Our target was a probable glycine cleavage system H protein from the Asgard group of archaea, or possibly one domain of it.

Target sequence: MVKVQKDTELYDVPDDLLYVQFIGTVGHVWVRLENGKARVGITDYGQKQLKEIVYVEVPSTGSEVEMLVFEGENPKSKPIGTIESQKTSIELFSPISGKIEEINDEIEDNPSIINQDPYDDGWIALIDPSNLENEKEKLWTAEKYAQELENL

The binder was a nanobody, numbered here sequentially along its chain.

Starting sequence: QVQLVESGGGLVQAGDSLRLSCAASGLTISAFPMGWFRQAPGREREFVASISGIRGRTYGTDSVKGRFAISRDNAKNTMYLQMNSLKPEDTAVYYCAAGGWGFEVDDYQYWGQGTQVTVSS

Modelled complex:
Amino acid sequence: MVKVQKDTELYDVPDDLLYVQFIGTVGHVWVRLENGKARVGITDYGQKQLKEIVYVEVPSTGSEVEMLVFEGENPKSKPIGTIESQKTSIELFSPISGKIEEINDEIEDNPSIINQDPYDDGWIALIDPSNLENEKEKLWTAEKYAQELENL
Amino acid sequence: QVQLVESGGGLVQAGDSLRLSCAASGLTISAFPMGWFRQAPGREREFVASISGIRGRTYGTDSVKGRFAISRDNAKNTMYLQMNSLKPEDTAVYYCAAGGWGFEVDDYQYWGQGTQVTVSS
Repeated sequence: MVKVQKDTELYDVPDDLLYVQFIGTVGHVWVRLENGKARVGITDYGQKQLKEIVYVEVPSTGSEVEMLVFEGENPKSKPIGTIESQKTSIELFSPISGKIEEINDEIEDNPSIINQDPYDDGWIALIDPSNLENEKEKLWTAEKYAQELENL
Repeated sequence: QVQLVESGGGLVQAGDSLRLSCAASGLTISAFPMGWFRQAPGREREFVASISGIRGRTYGTDSVKGRFAISRDNAKNTMYLQMNSLKPEDTAVYYCAAGGWGFEVDDYQYWGQGTQVTVSS
């Protein structure tokens, strides 16, 4: 477990996960590789910045998704959903290209589970990757993600 | 390079309306939360309103609720603040900001230069 201290807050960054690049509020998505599939969710930093999450629009099972990439400061990939809190609304982006195989059914009725347990029960989607070997190389380690958080 | 440029400020009388504009370049405003903040002389910069998400969900501080409306035109890459029923208490420099997580000044990554709004009684 990598930990990042910012101001009065401590953020957990599990060292057994991969992380998509972020710029500002865009990104902050973790990946757990499971038997050739990719489980994804929002990082501890992301959920703490949002505060209480009240609504999540998730993609449909079977949807095609694209890995988040940037051109300059701007995301070029389409978002796969929306996360709304009491204070803001952000887009959810996929950290990997593929097809949505499963969605966490608990999110619709209890979106605050993402706040409570972002890396386990708070997972959002399971993706069947279409380009795993190439895209895996572009994902960040826990140390790189933590370093970029400290630069914020 | 990200640039935010406010316009539309001026001197008006209580009860009047103004529309502020924030033109963005180098940043796609629909991809990031966008907000308006204001700073009266001798006071700290405070949150006014924000718009975020692909659906353009809006948030506003209680003191302007029902009087100010935030909006955006994604084709023009421009955010607006429609200010109605202006009061002398609304006198401030108004700033647009981008890339924040909510209501806090410290949350926002990009800032404009500000535009003065003065409301005389």

The site took in target loops around Thr25, Asn74 and Lys87, a helix carrying Gln49 and Leu50, and strands bearing Glu57, Glu84 and Ser89. All the structures and binding outcomes were computational predictions, and none was measured. Each round was built on, and compared with, the best design so far, the parent sequence.

## Round 1

We began in the nanobody's CDR2 with Arg55 to Leu, which was strongly disfavored by the calculation. Arginine had formed a salt bridge with the target's Glu57, something an uncharged leucine cannot do. The variant could not be placed reliably on the target, and the parent sequence stayed.

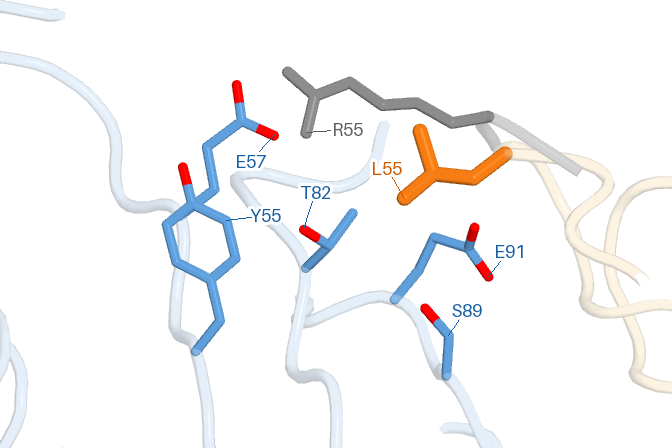
Arg55 to Leu near target Glu57, with the old side chain gray, the new one orange and target residues blue. Dashes in these pictures mark polar contacts in a single prediction; the description keeps to bonds found in a majority of the models.

## Round 2

Leu27 to Tyr, in CDR1, was predicted to bind far worse and was dropped. Leucine had only grazed the target's Glu73 and Asn74, so lost contacts hardly explained the result. With no dependable model of the complex, we could only suspect that the ring disturbed the loop.

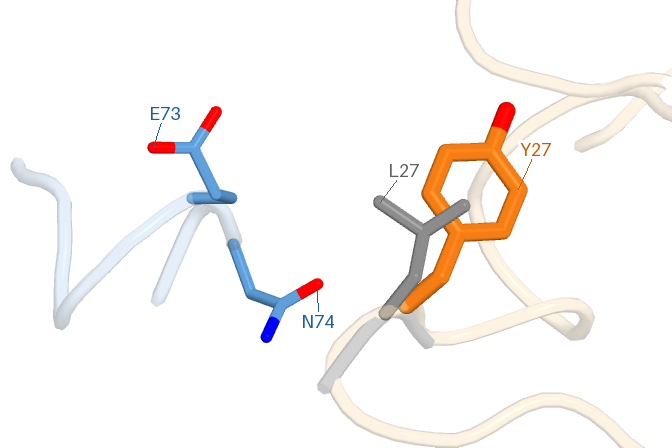
Leu27 to Tyr, laid onto the earlier design's pose, beside target Glu73 and Asn74.

## Round 3

In CDR3, Gly102 to Phe was computed to be unfavorable and was not kept. The ring lay against the target's Lys87, which glycine had scarcely reached, and binder Arg57 gained a hydrogen bond to the backbone of target Gln86. But binder Tyr59 lost its hydrogen bond and packing with target Thr88, a cost that may have outweighed the gains.

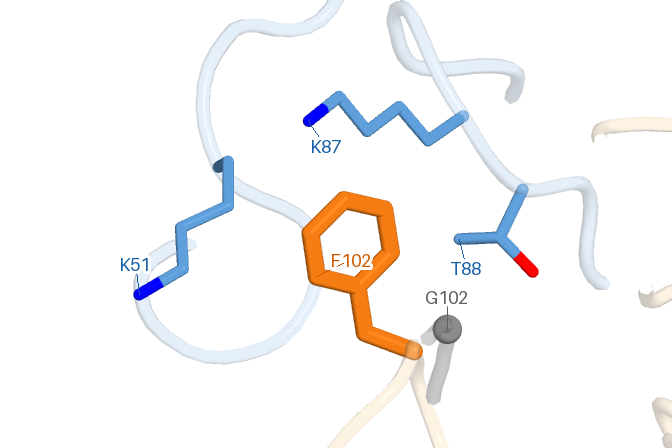
Gly102 to Phe near target Lys87 and Thr88.

## Round 4

Thr28 to Arg, in CDR1, left predicted binding about unchanged. The backbone hydrogen bond to the target's Asn74 survived, and arginine added packing there and a hydrogen bond to the backbone of target Pro75. Meanwhile binder Ile54 let go of target Glu91, perhaps cancelling the benefit. The parent sequence was retained.

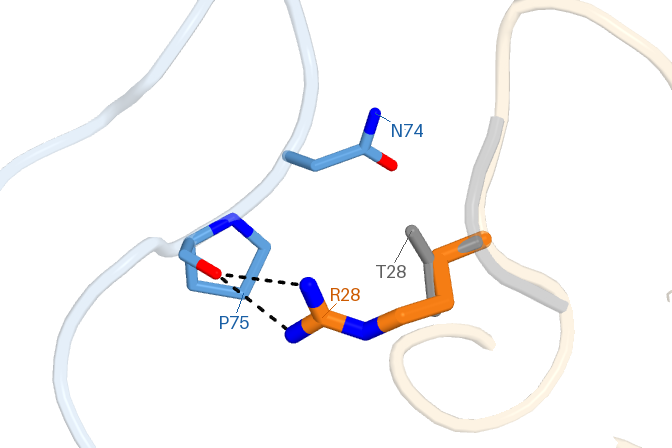
Thr28 to Arg beside target Asn74 and Pro75.

## Round 5

The calculation heavily disfavored Arg55 to Tyr, which was discarded. Tyrosine can donate a hydrogen bond, but it could not replace the salt bridge to target Glu57, and the binding mode became uncertain. Taken with leucine, this suggested that the positive charge mattered.

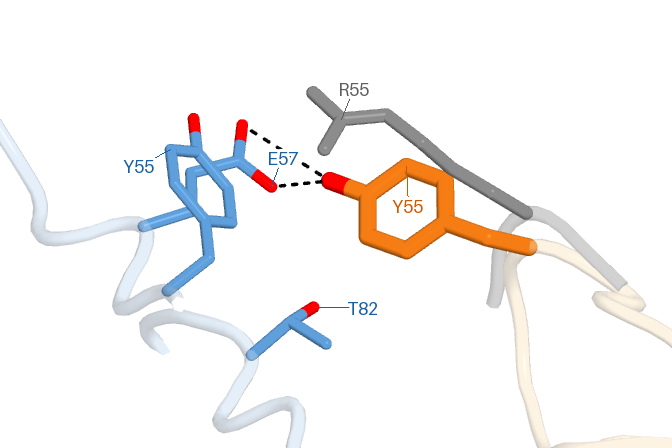
Arg55 to Tyr near target Tyr55 and Glu57.

## Round 6

Tyr59 to Glu in CDR2, with Tyr110 to Arg in CDR3, was expected to reduce affinity greatly. Tyr59 had hydrogen-bonded to the backbone of target Ser85 and Thr88 and rested against Lys87 and Thr88; glutamate made no lasting contact. Arg110 turned a hydrogen bond with target Glu73 into a salt bridge. Losing Tyr59 looked the likelier cause, though neither substitution was tested alone, and both were dropped.

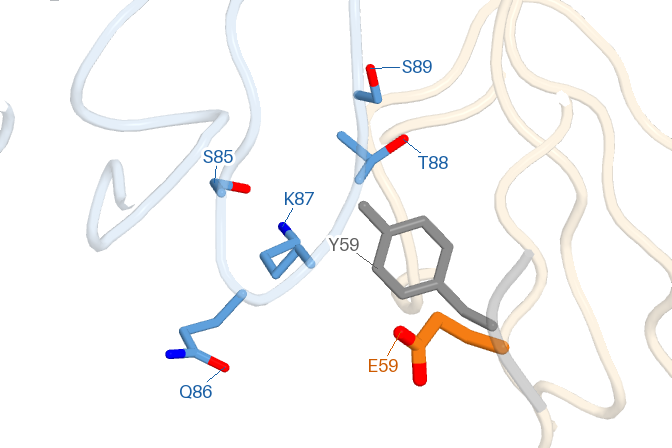
Tyr59 to Glu along the target stretch from Ser85 to Ser89.

## Round 7

With Trp101 to His, in CDR3, the nanobody was predicted to bind much worse. Tryptophan had nestled among the target's Thr25, His28, Gln49, Leu50 and Ile90, and the smaller, more polar histidine probably could not fill that space. No trustworthy complex emerged, and tryptophan stayed.

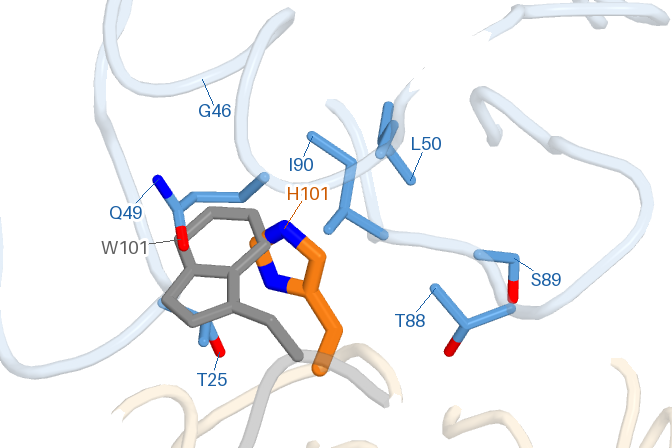
Trp101 to His among target Thr25, Gln49, Leu50 and Ile90.

## Round 8

Pro33 to Asn in CDR1 and Gly53 to Lys in CDR2 were together computed to be highly unfavorable. Proline had leaned on target Thr25, while glycine had made a backbone-to-backbone hydrogen bond with target Ser89. Both residues have unusual backbone geometry, so either replacement might have reshaped a loop. The variant lacked a reliable placement and was set aside.

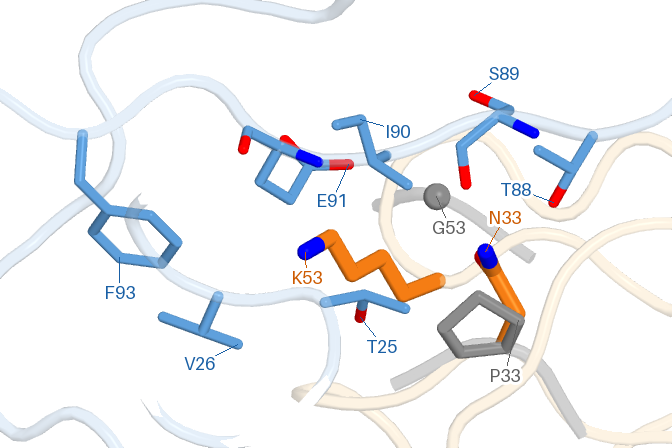
Pro33 to Asn and Gly53 to Lys, laid onto the earlier design's pose, near target Thr25 and Ser89.

## Round 9

Leu27 to Phe was strongly disfavored by the calculation and was abandoned. Like tyrosine, it gave no credible binding mode, so the hydroxyl was unlikely to have been the problem. Leucine's light touch on target Glu73 and Asn74 again explained little; the position seemed intolerant of these aromatic rings.

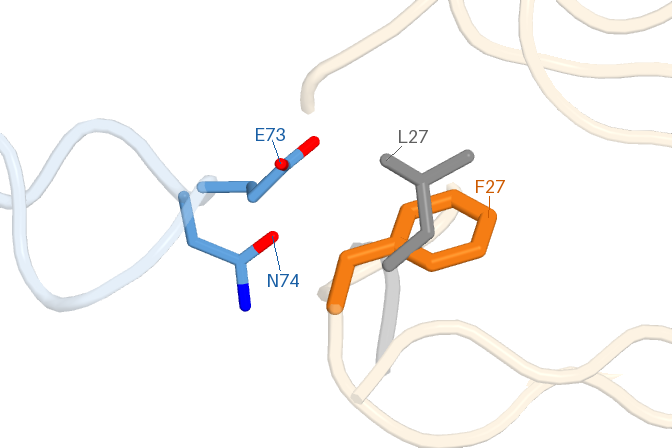
Leu27 to Phe beside target Glu73 and Asn74.

## Round 10

Ala31 to Val, in CDR1, was predicted to bind better and gave us a new parent sequence. Alanine had touched the target's Pro75; valine kept that contact and also reached Phe93, plausibly covering more nonpolar surface. Elsewhere, binder Arg57 settled against target Ser89, and binder Tyr59 gained a hydrogen bond to the backbone of target Gln86.

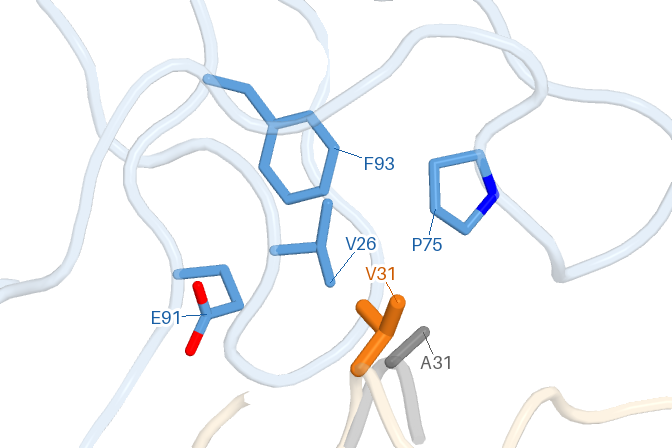
Ala31 to Val near target Pro75 and Phe93.

## Round 11

Tyr110 to Asp was expected to reduce affinity sharply and was not adopted. Tyrosine had hydrogen-bonded to the target's Glu73. Aspartate is shorter and shares that partner's negative charge, so repulsion was possible, although the modelled complex was too uncertain to show it.

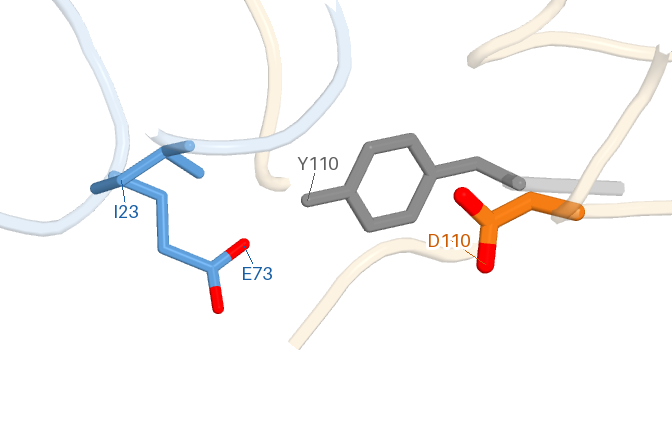
Tyr110 to Asp near target Ile23 and Glu73.

## Round 12

Phe32 to Leu in CDR1, paired with Gly100 to Asp in CDR3, was computed to be very unfavorable. Phenylalanine had sat against target Val26 and Pro75, and glycine had just brushed Thr25 and Thr88. Losing the ring or crowding in a charge could each have hurt, but no dependable structure resulted. Neither substitution went forward.

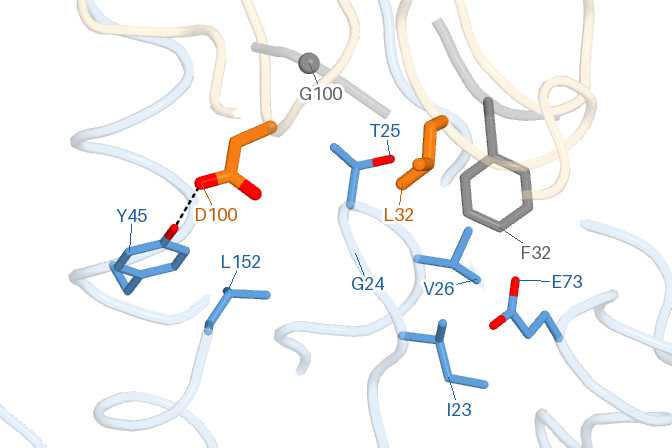
Phe32 to Leu and Gly100 to Asp near target Thr25 and Val26.

## Round 13

Combining Leu27 to Tyr with Trp101 to Phe gave a variant predicted to bind far worse, with no settled position on the target. Leucine had only skimmed target Asn74, whereas tryptophan's contacts now included target Tyr45. Since Tyr27 had already been disfavored alone, this said little about Phe101. The parent sequence stood.

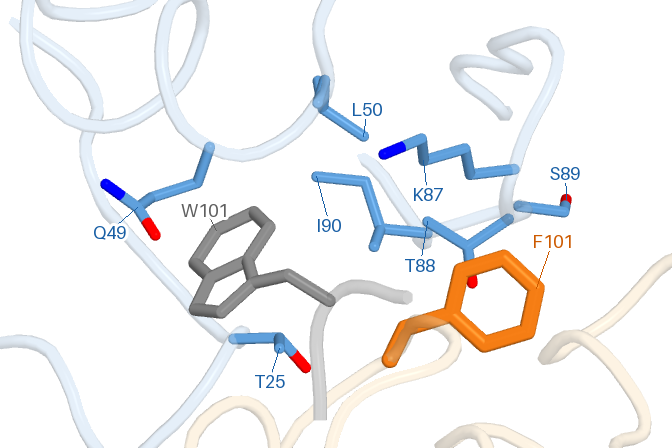
Trp101 to Phe, laid onto the earlier design's pose, near target Thr25, Leu50 and Ile90.

## Round 14

The calculation strongly disfavored Trp101 to Tyr, and it too was dropped. Tyrosine preserved aromatic character, yet the complex could not be modelled with confidence. Spanning the target from Thr25 to Leu50 and Ile90 apparently called for tryptophan's broad double ring.

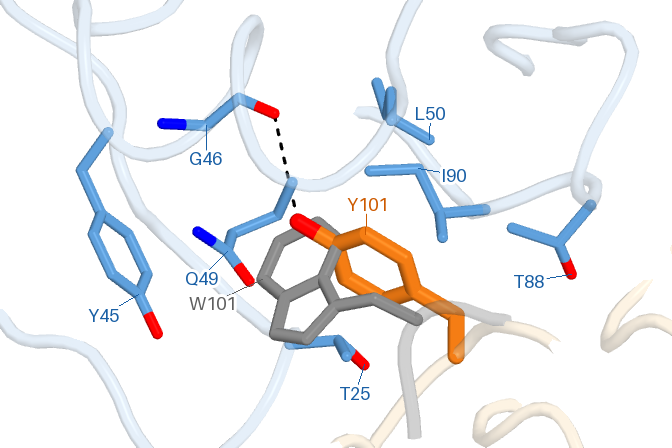
Trp101 to Tyr among target Thr25, Tyr45, Leu50 and Ile90.

## Round 15

Phe32 to Trp, with Gln109 to Glu in CDR3, was expected to reduce affinity and was not retained. The larger ring kept target Val26, traded Pro75 for Ile23 and Gly24, and hydrogen-bonded to Asn74. Glutamine had hardly met target Gly24, but glutamate brought a negative charge close to target Glu73. Binder Tyr59 also lost its bond to target Gln86. Repulsion may have contributed, though the substitutions were not separated.

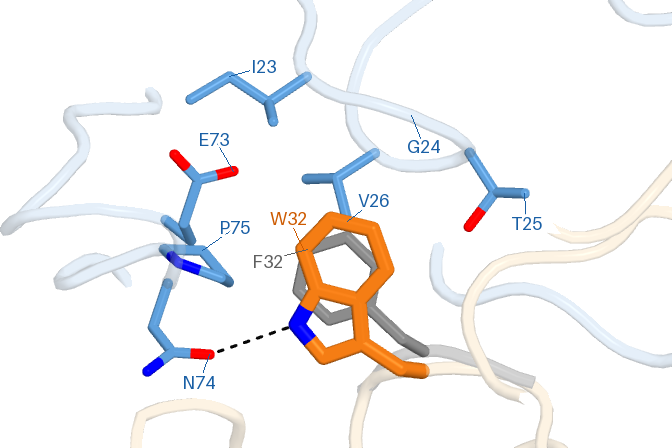
Phe32 to Trp near target Ile23, Gly24, Val26 and Asn74.

## Round 16

Trp101 to Phe with Gln109 to Asp was computed to be deeply unfavorable, and both were discarded. The pair shrank the ring that had met target Leu50 and Ile90, and put an acid where glutamine had grazed target Gly24. Either might have been responsible, and no reliable complex was available to inspect.

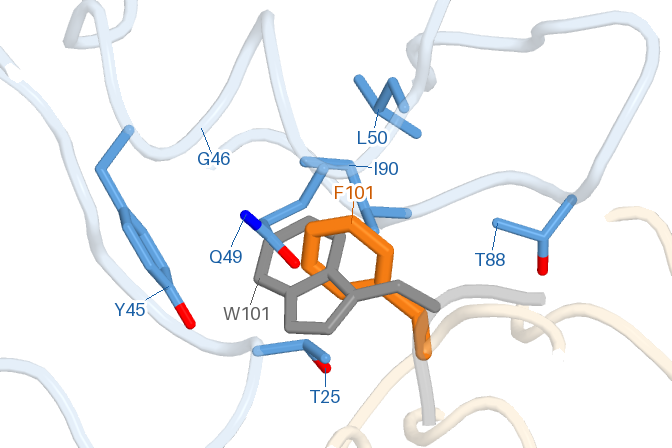
Trp101 to Phe among target Thr25, Gln49, Leu50 and Ile90.

## Round 17

Thr28 to His was favored by the calculation and joined Val31 in the parent sequence. Binder His28 kept the backbone hydrogen bond to target Asn74, while threonine's additional hydrogen bond gave way to packing against that residue. Arginine had packed there too, but histidine did so without costing binder Ile54 its contacts, which may explain the difference.

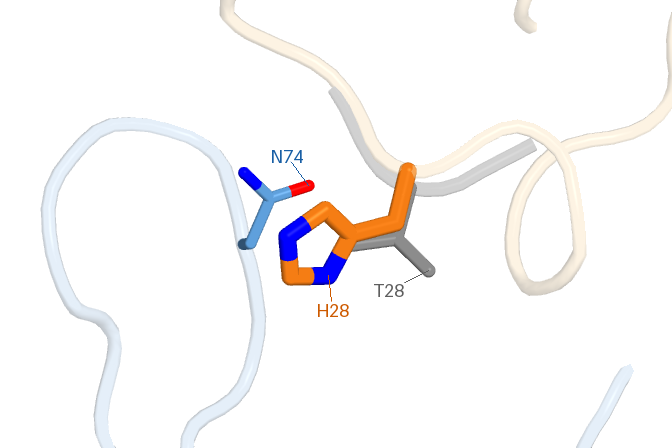
Thr28 to His beside target Asn74.

## Round 18

Phe32 to Tyr, with Asp107 to Glu in CDR3, was expected to enhance affinity, and both were kept. Tyrosine preserved the ring's contact with target Val26 and added hydrogen bonds to the backbone of Ile23 and Glu73. Aspartate had by now only marginal contact with target Lys87; the longer glutamate restored a salt bridge present in the starting design. Either substitution, or both, could have supplied the gain.

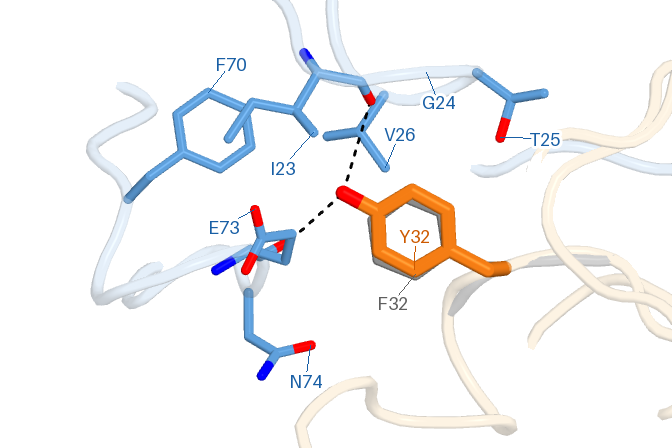
Phe32 to Tyr near target Ile23, Val26 and Glu73.

## What this target wants

The best design carried Thr28 to His, Ala31 to Val, Phe32 to Tyr and Asp107 to Glu. It was predicted to bind far better than the start, with a confidently modelled interface.

Final sequence: QVQLVESGGGLVQAGDSLRLSCAASGLHISVYPMGWFRQAPGREREFVASISGIRGRTYGTDSVKGRFAISRDNAKNTMYLQMNSLKPEDTAVYYCAAGGWGFEVDEYQYWGQGTQVTVSS

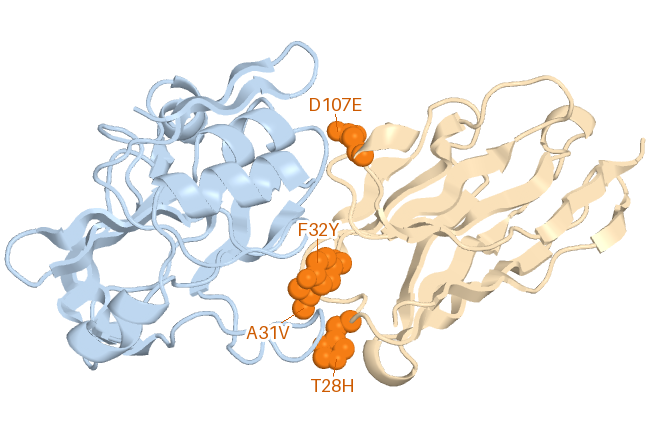
The final complex, with the target pale blue, the binder pale orange and the changed side chains as orange spheres.

The predictions favored a nanobody with Trp101 against target Leu50 and Ile90, and positively charged Arg55 opposite target Glu57. In CDR2, Ser52 to Ile54 followed the target's Thr88 to Glu91, Arg57 paired with target Glu84, and Tyr59 offered a ring and hydroxyl to the target's Lys87 loop.

Around that core, they favored modest substitutions in the binder: histidine at 28 against target Asn74, a small branched hydrophobe at 31 against Pro75, and, as a pair, tyrosine at 32 bonding to target backbone and glutamate at 107 reaching Lys87.

They disfavored smaller rings at binder position 101, uncharged residues at 55, phenylalanine or tyrosine at 27, a bulky ring at 102 and aspartate at 110, near target Glu73. Acids at 59, 100 and 109, and replacements for Pro33 and Gly53, appeared only in disfavored pairs, so the predicted case against each was less certain.